Fitting a nanobody to a succinate dehydrogenase flavin-adding protein

The chemical problem at this site is that oily and charged side chains lie side by side, across helices and a loop. A binder has to cover the leucines, methionine and aromatic rings without stranding a neighbouring glutamate or arginine away from water. Our target is the succinate dehydrogenase flavin-adding protein, antitoxin of the CptAB toxin-antitoxin system, from a hydrothermal vent metagenome, possibly just one domain of it.

Here is the target: MSDETSTSTLTGNTFENWRRKSLFLAKRGNLESELLLAKYLETLEEISVEKSKIFRAFLSENDQNLFRWLMTFDPKMPREAVRPPDKYTQLIQEIRENYLK

And here is the starting nanobody: QVQLVETGGGSVQAGDSLTLSCAASERLSRLWAVGWYRQVPGKEREPVAALAVGFGITNYADSVEGRFTISRDNAKNTMYLRMSSLKPEDTAVYYCAAIVLLRSGGLYEYWGQGTQVTVSS

Modelled complex:
């Protein structure tokens, strides 16, 4: 099935290529962030184009920010320093929710 | 609504060990994270130790790493902070905290009432 005429959702081989590359990009120096990101990616079956761009922007953030925003509990950092940018709030909630499934 | 009750505080001498307990009203396996904070009068509450429940991974403040250990007993719904090689600067009120993952994917934090630890030189 060709899905190239649909620009709203990545499916099939296009999605799998996106997911594989995203998994490489999700390898971090912080194990907690890597496990959360990998679990999220491995349970996806498709992703909207819009969300795929937000996810890739999130992966371009540095490891310290990813950990702080995902975990919100880091005894090496003040609690006030862990608020994520608004554009990531929904994605972060989905990643956390998915991990416990 | 998670209720947390700390016990085990007290007065000890430098070099001693002390274990704090925190009994939870919720199953620990349902929590996102648990941890310990401490507060010295006139200063801000500071984090001491944390356990990411689903990962089983622990993290510690630099000032206590190697001396303090966070752990849990799921059967008793209780988490612990074992403090060894205590120093006078460890004197503080210790609070346990629990973080719950909401259905929305947001986090909510619950606190205990605190227990005093005093370390004399």
């Amino acid at each position: 099935m060709s899905d190239e005429t649909s620009t709203s959702t990545l499916t099939g081989n296009t999605f799998e290529n996106w997911r594989r590359k995203s998994l490489f990009l999700a390898k971090r120096g912080n194990l907690e962030s890597e496990l959360l990101l990998a679990k999220y990616l491995e349970t996806l079956e498709e992703i909207s184009v819009e969300k795929s761009k937000i996810f890739r922007a999130f992966l371009s953030e540095n490891d310290q920010n990813l950990f702080r925003w995902l975990m919100t509990f880091d005894p090496k950092m003040p609690r006030e320093a862990v608020r994520p940018p608004d554009k990531y709030t929904q994605l972060i909630q989905e990643i956390r929710e998915n991990y416990l499934k | 609504q998670v209720q947390l009750v700390e016990t085990g505080g007290g007065s000890v001498q430098a070099g001693d060990s002390l274990t704090l307990s925190c009994a939870a009203s919720e199953r620990l396996s349902r929590l996102w994270a648990v941890g310990w904070y401490r507060q010295v009068p006139g200063k801000e509450r500071e984090p001491v130790a944390a356990l990411a429940v689903g990962f089983g991974i622990t993290n510690y403040a630099d000032s206590v790493e190697g001396r303090f250990t966070i752990s849990r007993d799921n059967a008793k719904n209780t988490m612990y902070l074992r403090m060894s090689s205590l120093k006078p600067e460890d004197t503080a009120v210790y609070y346990c905290a629990a973080i719950v993952l909401l259905r929305s994917g947001g986090l909510y934090e619950y606190w205990g009432q605190g227990t005093q630890v005093t370390v004399s030189s």

Every structure and every shift in binding you will meet is computed, not measured. Numbering runs sequentially along each chain, without an antibody scheme. Each mutant is built on the current lead, and its changes are kept only if it is predicted to do better.

Mutant 1. We begin with A33L and I99W. The binder's A33, in CDR1, rests against target F73, which I99 in CDR3 only grazes. The mutant is predicted to bind less readily. It has no reliable pose, so we cannot read new contacts, but two larger side chains may crowd F73.

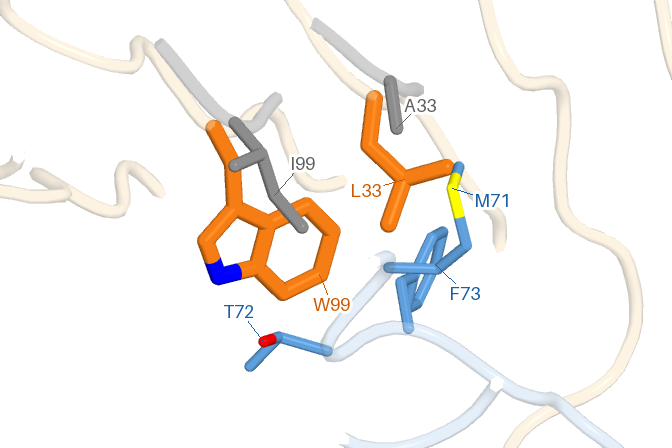
A33L and I99W overlaid on the lead's pose near target M71, T72 and F73, with old side chains gray, new ones orange and target residues blue. The close-ups each come from a single predicted structure, whose polar contacts are dashed; a bond that most other predictions lack is treated as absent in the text.

Mutant 2. Next come I99V and L107W in CDR3, where I99 brushes target F73 and L107 lies against target T72 and R96. With these in place, the binder is predicted to underperform the current lead. Its placement is uncertain; tryptophan may be too bulky for the leucine's space.

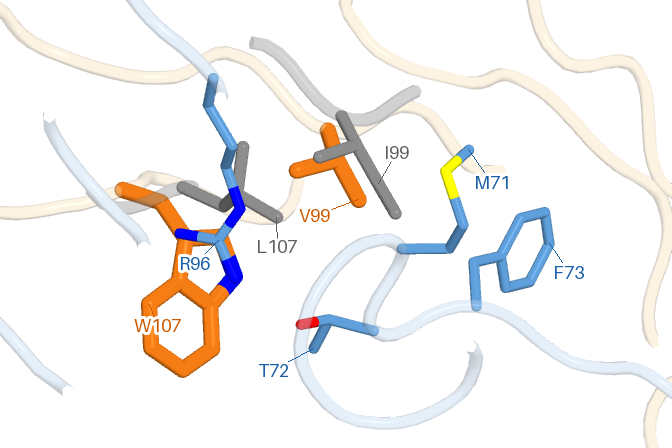
L107W and I99V overlaid on the lead's pose, with target M71, T72, F73 and R96.

Mutant 3. Now take A33S, F55G and G105V. A33 touches target F73, F55 in CDR2 covers target E32, L35, L36 and M71, and the backbone of G105 in CDR3 hydrogen-bonds to target R96. These changes are expected to weaken the complex. No dependable pose emerges, though glycine presumably leaves that largely oily patch bare.

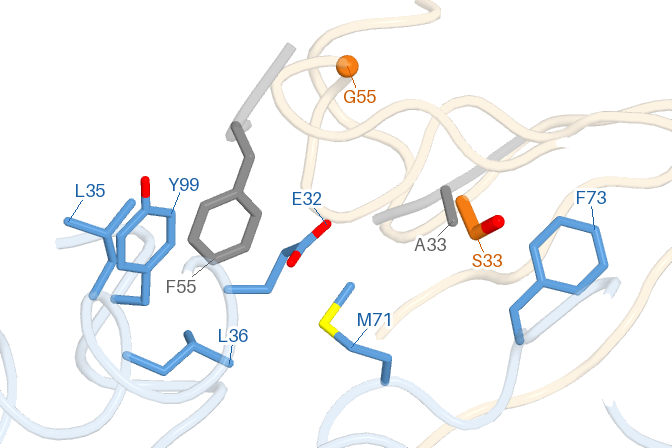
F55G and A33S overlaid on the lead's pose, with target E32, L35, L36, M71, F73 and Y99.

Mutant 4. F55H alone alters the ring lying over target E32, L35, L36 and M71. The prediction is that the binder engages less readily, and its position is unresolved. A smaller, more polar ring is probably poorer cover while this residue is responsible for the patch.

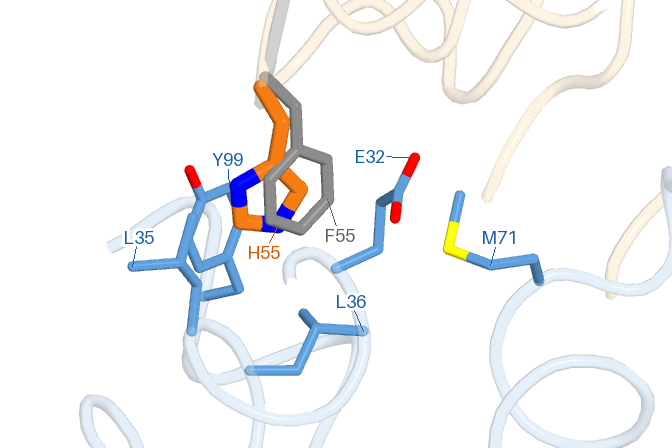
F55H overlaid on the lead's pose, with target E32, L35, L36, M71 and Y99.

Mutant 5. We combine F55L, I57R and L107T. F55 covers that same patch, I57 in CDR2 leans on target E32, and L107 meets target T72 and R96. In the prediction, this mutant trails the current lead. Arginine could in principle pair with E32, but there is no trustworthy structure to show it.

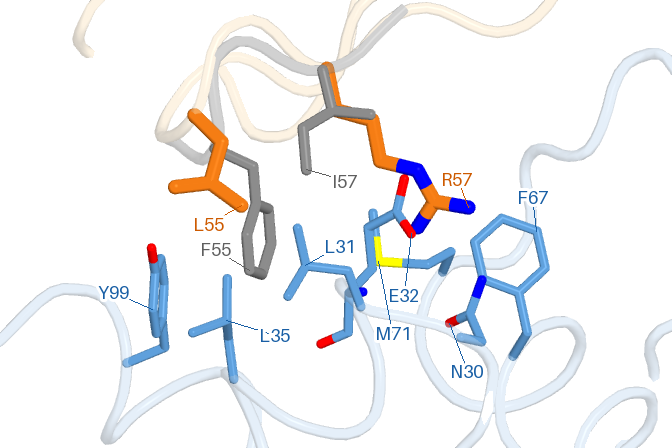
F55L and I57R overlaid on the lead's pose, with target N30, L31, E32, L35, F67, M71 and Y99.

Mutant 6. Consider N59V, L101N and R103Y. N59 in CDR2 sits against target P75; in CDR3, L101 contacts target R96 and L100, and R103 skims target E97. We should expect a weaker complex. The pose is unclear, but asparagine seems a poor partner for the target's leucine.

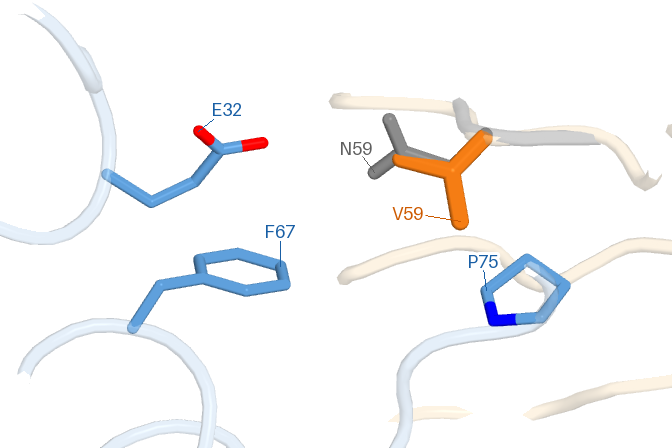
N59V overlaid on the lead's pose, with target E32, F67 and P75.

Mutant 7. Here we have W32K and G106S. W32 in CDR1 nestles among target L36, M71, R96 and Y99, while G106 in CDR3 just reaches target Q93 and R96. Binding is predicted to come less readily, with no settled pose. Lysine would remove a broad ring and bring positive charge near R96, plausibly a double cost.

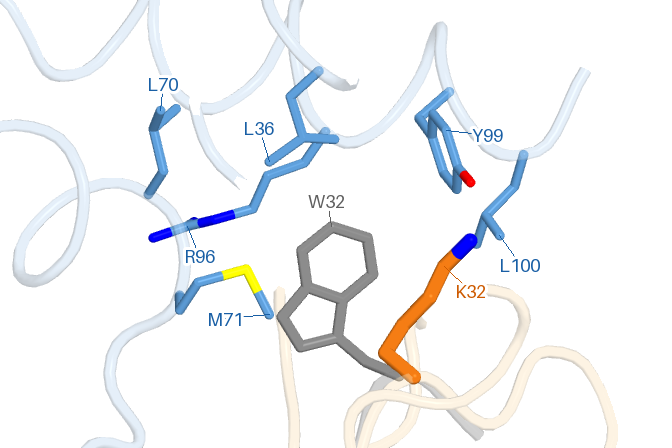
W32K overlaid on the lead's pose, with target L36, L70, M71, R96, Y99 and L100.

Mutant 8. F55W, N59F and L107I alter the residues facing the target's L35 patch, P75, and T72 with R96, respectively. With all three, the binder is expected to fall behind the current lead. It cannot be placed reliably, so crowding by the new rings is only a guess.

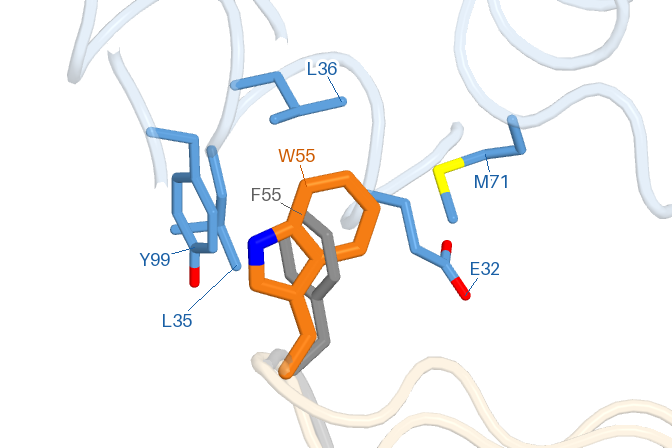
F55W overlaid on the lead's pose, with target E32, L35, L36, M71 and Y99.

Mutant 9. A50F joins L107W. A50 in CDR2 fits against target F73 and P75, and L107 against target T72 and R96. The pair is expected to weaken the complex. Without a firm pose, we can only suspect that the target's loop lacks room for these rings.

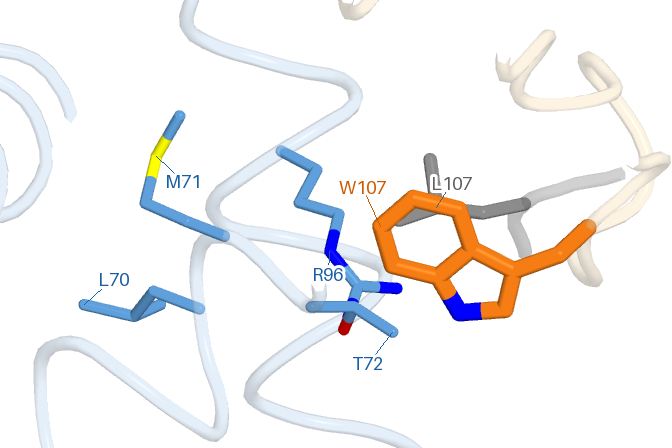
L107W overlaid on the lead's pose, with target L70, M71, T72 and R96.

Mutant 10. Take I57D, G105L and E109A. I57 touches target E32, G105 bonds through its backbone to target R96, and E109 in CDR3 forms a salt bridge with target R79. This binder is predicted to associate less readily, in an uncertain orientation. Aspartate may repel E32, and alanine cannot keep the salt bridge.

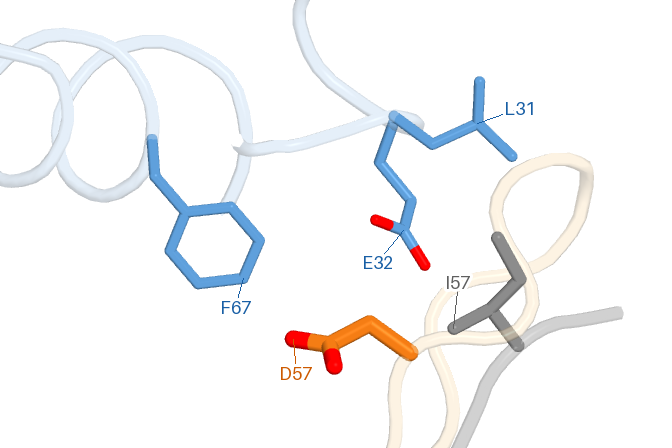
I57D, with target L31, E32 and F67.

Mutant 11. F55L returns with S104Y and G105T. F55 covers the target's L35 patch, S104 in CDR3 grazes target Q93, and G105 bonds to target R96. The computed result falls short of the current lead, with no convincing pose. Perhaps CDR3 needs glycine's flexibility to present that backbone.

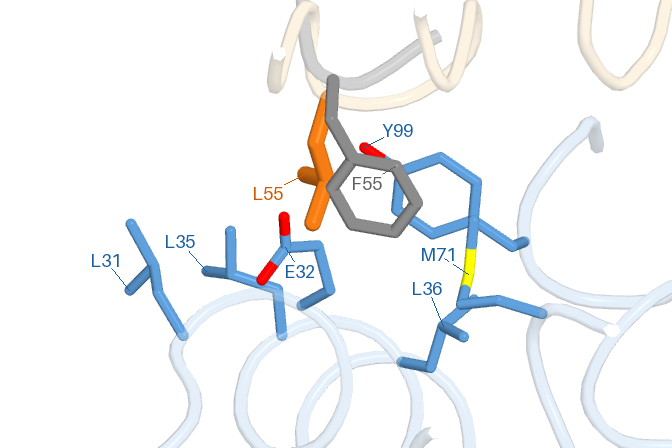
F55L overlaid on the lead's pose, with target L31, E32, L35, L36, M71 and Y99.

Mutant 12. Now V34L, I57F and I99L. V34 in CDR1 has no lasting target contact, I57 meets target E32, and I99 brushes target F73. The expected effect is a weaker complex. The pose is doubtful, and the contacts offer no explanation.

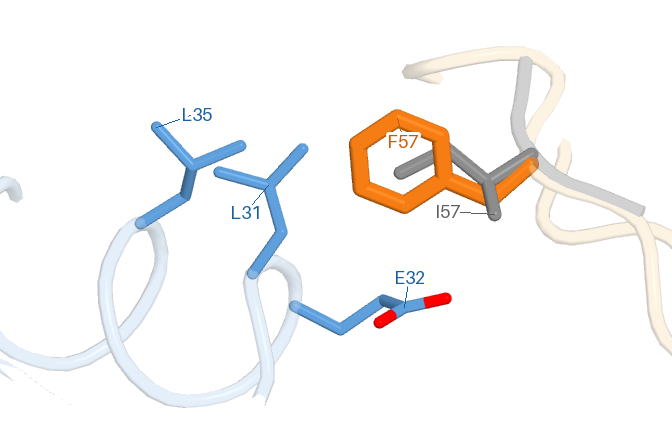
I57F overlaid on the lead's pose, with target L31, E32 and L35.

Mutant 13. W32F and F55I change two rings that share target L36 and M71. The mutant is predicted to bind less readily and has no well-defined placement. Both replacements are oily but smaller, suggesting that oiliness alone is not enough.

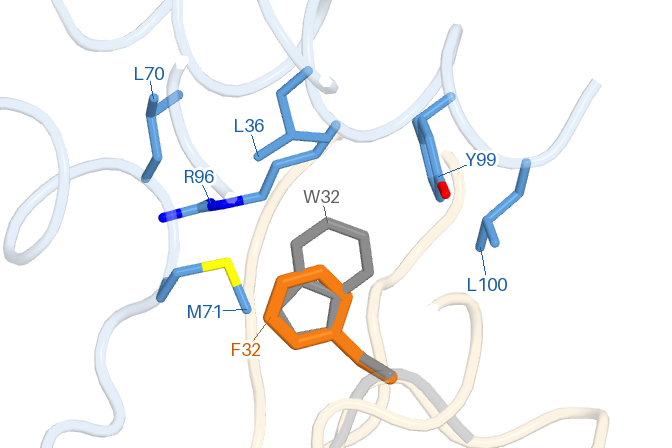
W32F overlaid on the lead's pose, with target L36, L70, M71, R96, Y99 and L100.

Mutant 14. We pair F55L, over the target's L35 patch, with E109Q, at the salt bridge to target R79. So changed, the binder is predicted to underperform the current lead. No secure pose appears, and either the lost ring or the lost charge could be responsible.

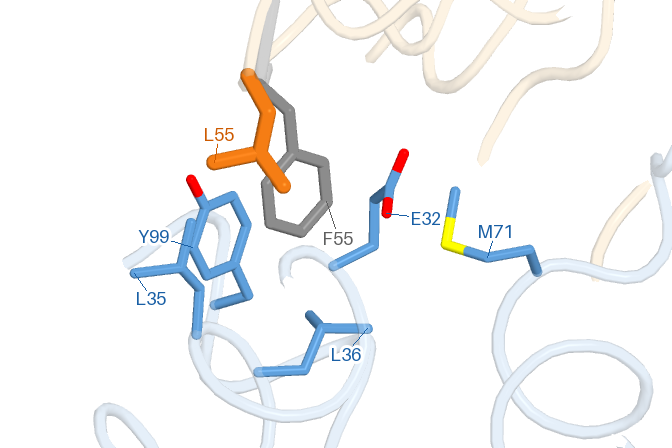
F55L overlaid on the lead's pose, with target E32, L35, L36, M71 and Y99.

Mutant 15. G54R and G105D replace two glycines: G54 in CDR2 lightly touches target Y99, and G105 bonds to target R96. They are expected to weaken the complex. The geometry is unreliable, but arginine may be ill suited to the oily surroundings of Y99.

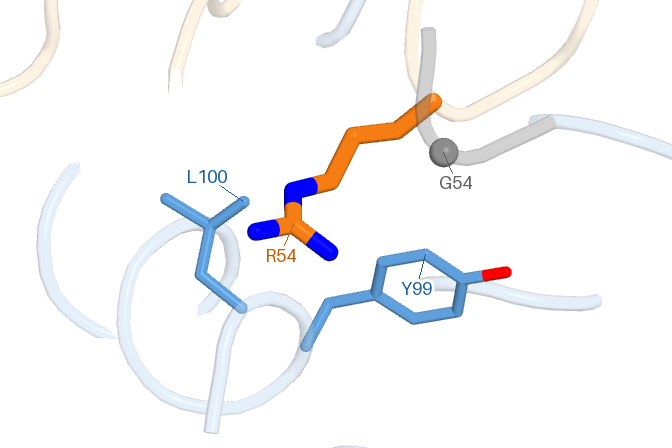
G54R, with target Y99 and L100.

Mutant 16. R103H alone changes a residue that only skims target E97. The binder is predicted to engage less readily, again without a credible pose. So faint a contact hardly explains this, though a longer-range charge attraction may be lost.

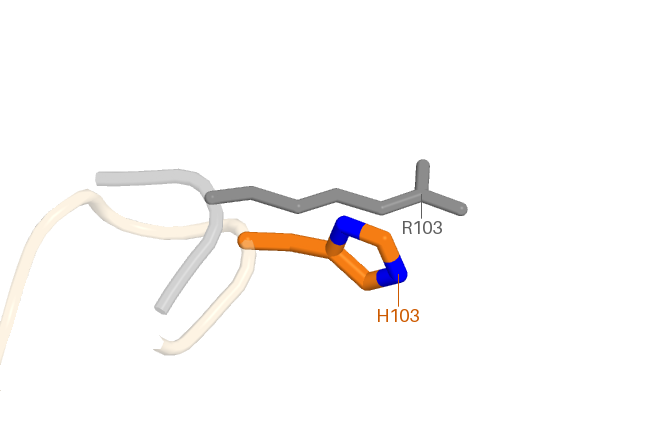
R103H overlaid on the lead's pose, with no target residue close enough to draw.

Mutant 17. A52Y and G54L both sit in CDR2, where A52 grazes target M71 and G54 grazes target Y99. With these in place, the binder is predicted to far outperform the current lead, and it takes over. Y52 lies against target F67, M71 and F73 and hydrogen-bonds to the F73 backbone. L54 reaches target E32, L35, L36 and Y99, while binder F55 gives up L36. Binder W32 also gains hydrogen bonds to the backbones of target L70 and M71, and binder N59 bonds to target D74. The larger side chains seem to fill vacant space over an oily surface, although we cannot divide the credit between them.

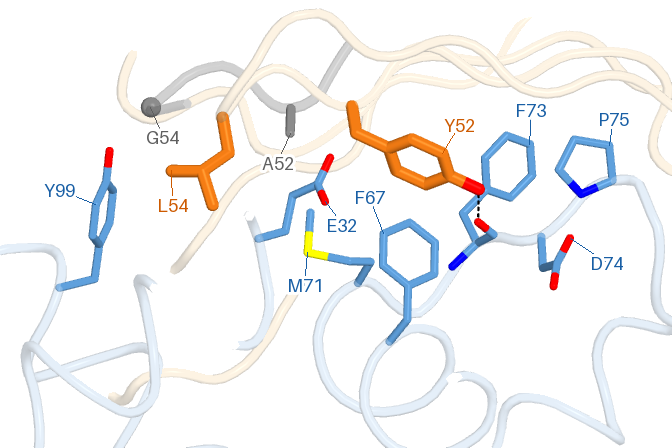
A52Y and G54L, with target E32, F67, M71, F73, D74, P75 and Y99.

Mutant 18. On that background we try R30N, A33T and F55S. R30 in CDR1 rests on target L100, A33 now lacks a steady contact, and F55 lies against target L31, E32 and L35. The changes are expected to strengthen the complex, and all three carry forward. N30 has no steady contact, T33 meets target F73, and S55 stays against target L31 and E32 while hydrogen-bonding to E32. Binder W32 regains contact with target Y99. Why can F55 go now, when earlier mutants replacing it were predicted to lose? Plausibly binder L54 has taken over the oily patch, freeing position 55 for a polar role, but no change here is isolated.

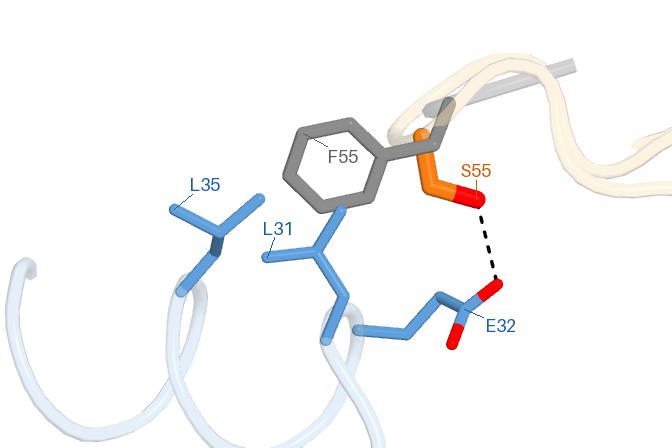
F55S, with target L31, E32 and L35.

Mutant 19. I57N alters a residue that by now only brushes target E32. The binder is predicted to bind more readily, and it becomes the current lead. N57 hydrogen-bonds to E32, and binder L54 gains contact with target M71. The gain belongs to this single change, probably because a short, neutral amide can donate to the carboxylate where isoleucine cannot.

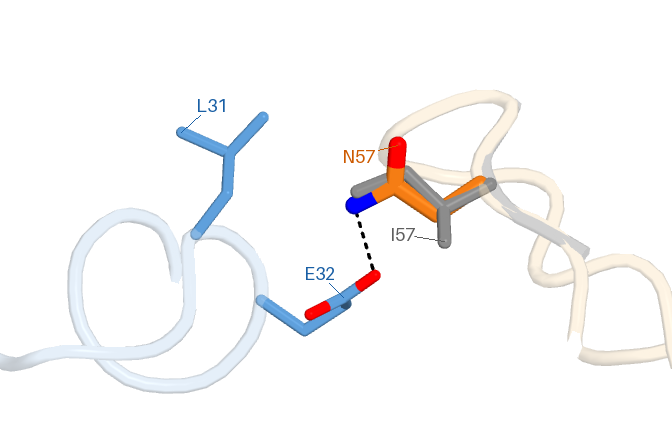
I57N, with target L31 and E32.

The best design overall is mutant 19, carrying R30N, A33T, A52Y, G54L, F55S and I57N. Its modelled interface is confident, and it is predicted to bind far better than the start.

Here is its sequence: QVQLVETGGGSVQAGDSLTLSCAASERLSNLWTVGWYRQVPGKEREPVAALYVLSGNTNYADSVEGRFTISRDNAKNTMYLRMSSLKPEDTAVYYCAAIVLLRSGGLYEYWGQGTQVTVSS

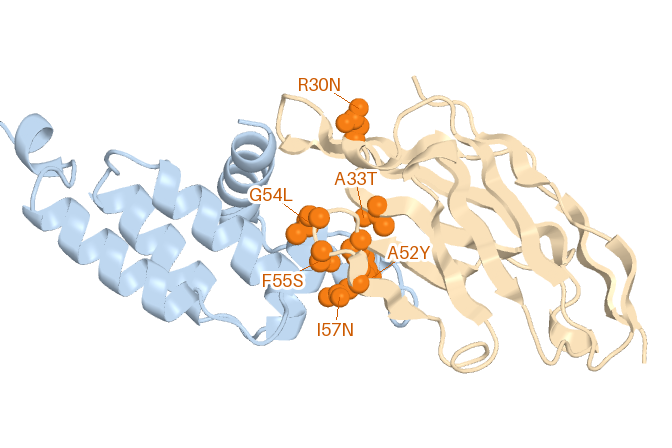
The final complex, with the target pale blue, the binder pale orange and side chains that differ from the start as orange spheres.

So what does this target want? The predictions favor large side chains at binder W32, Y52 and L54, covering the oily surface around target L36, F67, M71 and Y99, with the two aromatic residues also bonding to target backbone. With that surface covered, they favor small, neutral hydrogen-bond donors at binder 55 and 57, facing target E32. Around target F73 and P75, the modelled binder uses compact T33, P47 and A50 alongside Y37 and I99, while its N59 bonds to target D74.

The favored design also keeps binder D62 and E65 paired with target K76, binder E109 paired with target R79, and binder L101, G105 and L107 against target R96. The predictions argue against replacing W32, stripping F55 before another residue covers its patch, adding bulk at binder 50, 105 or 107, putting an acid beside target E32, or neutralizing E109. Most of those warnings come from combined changes with uncertain poses, so hold them loosely.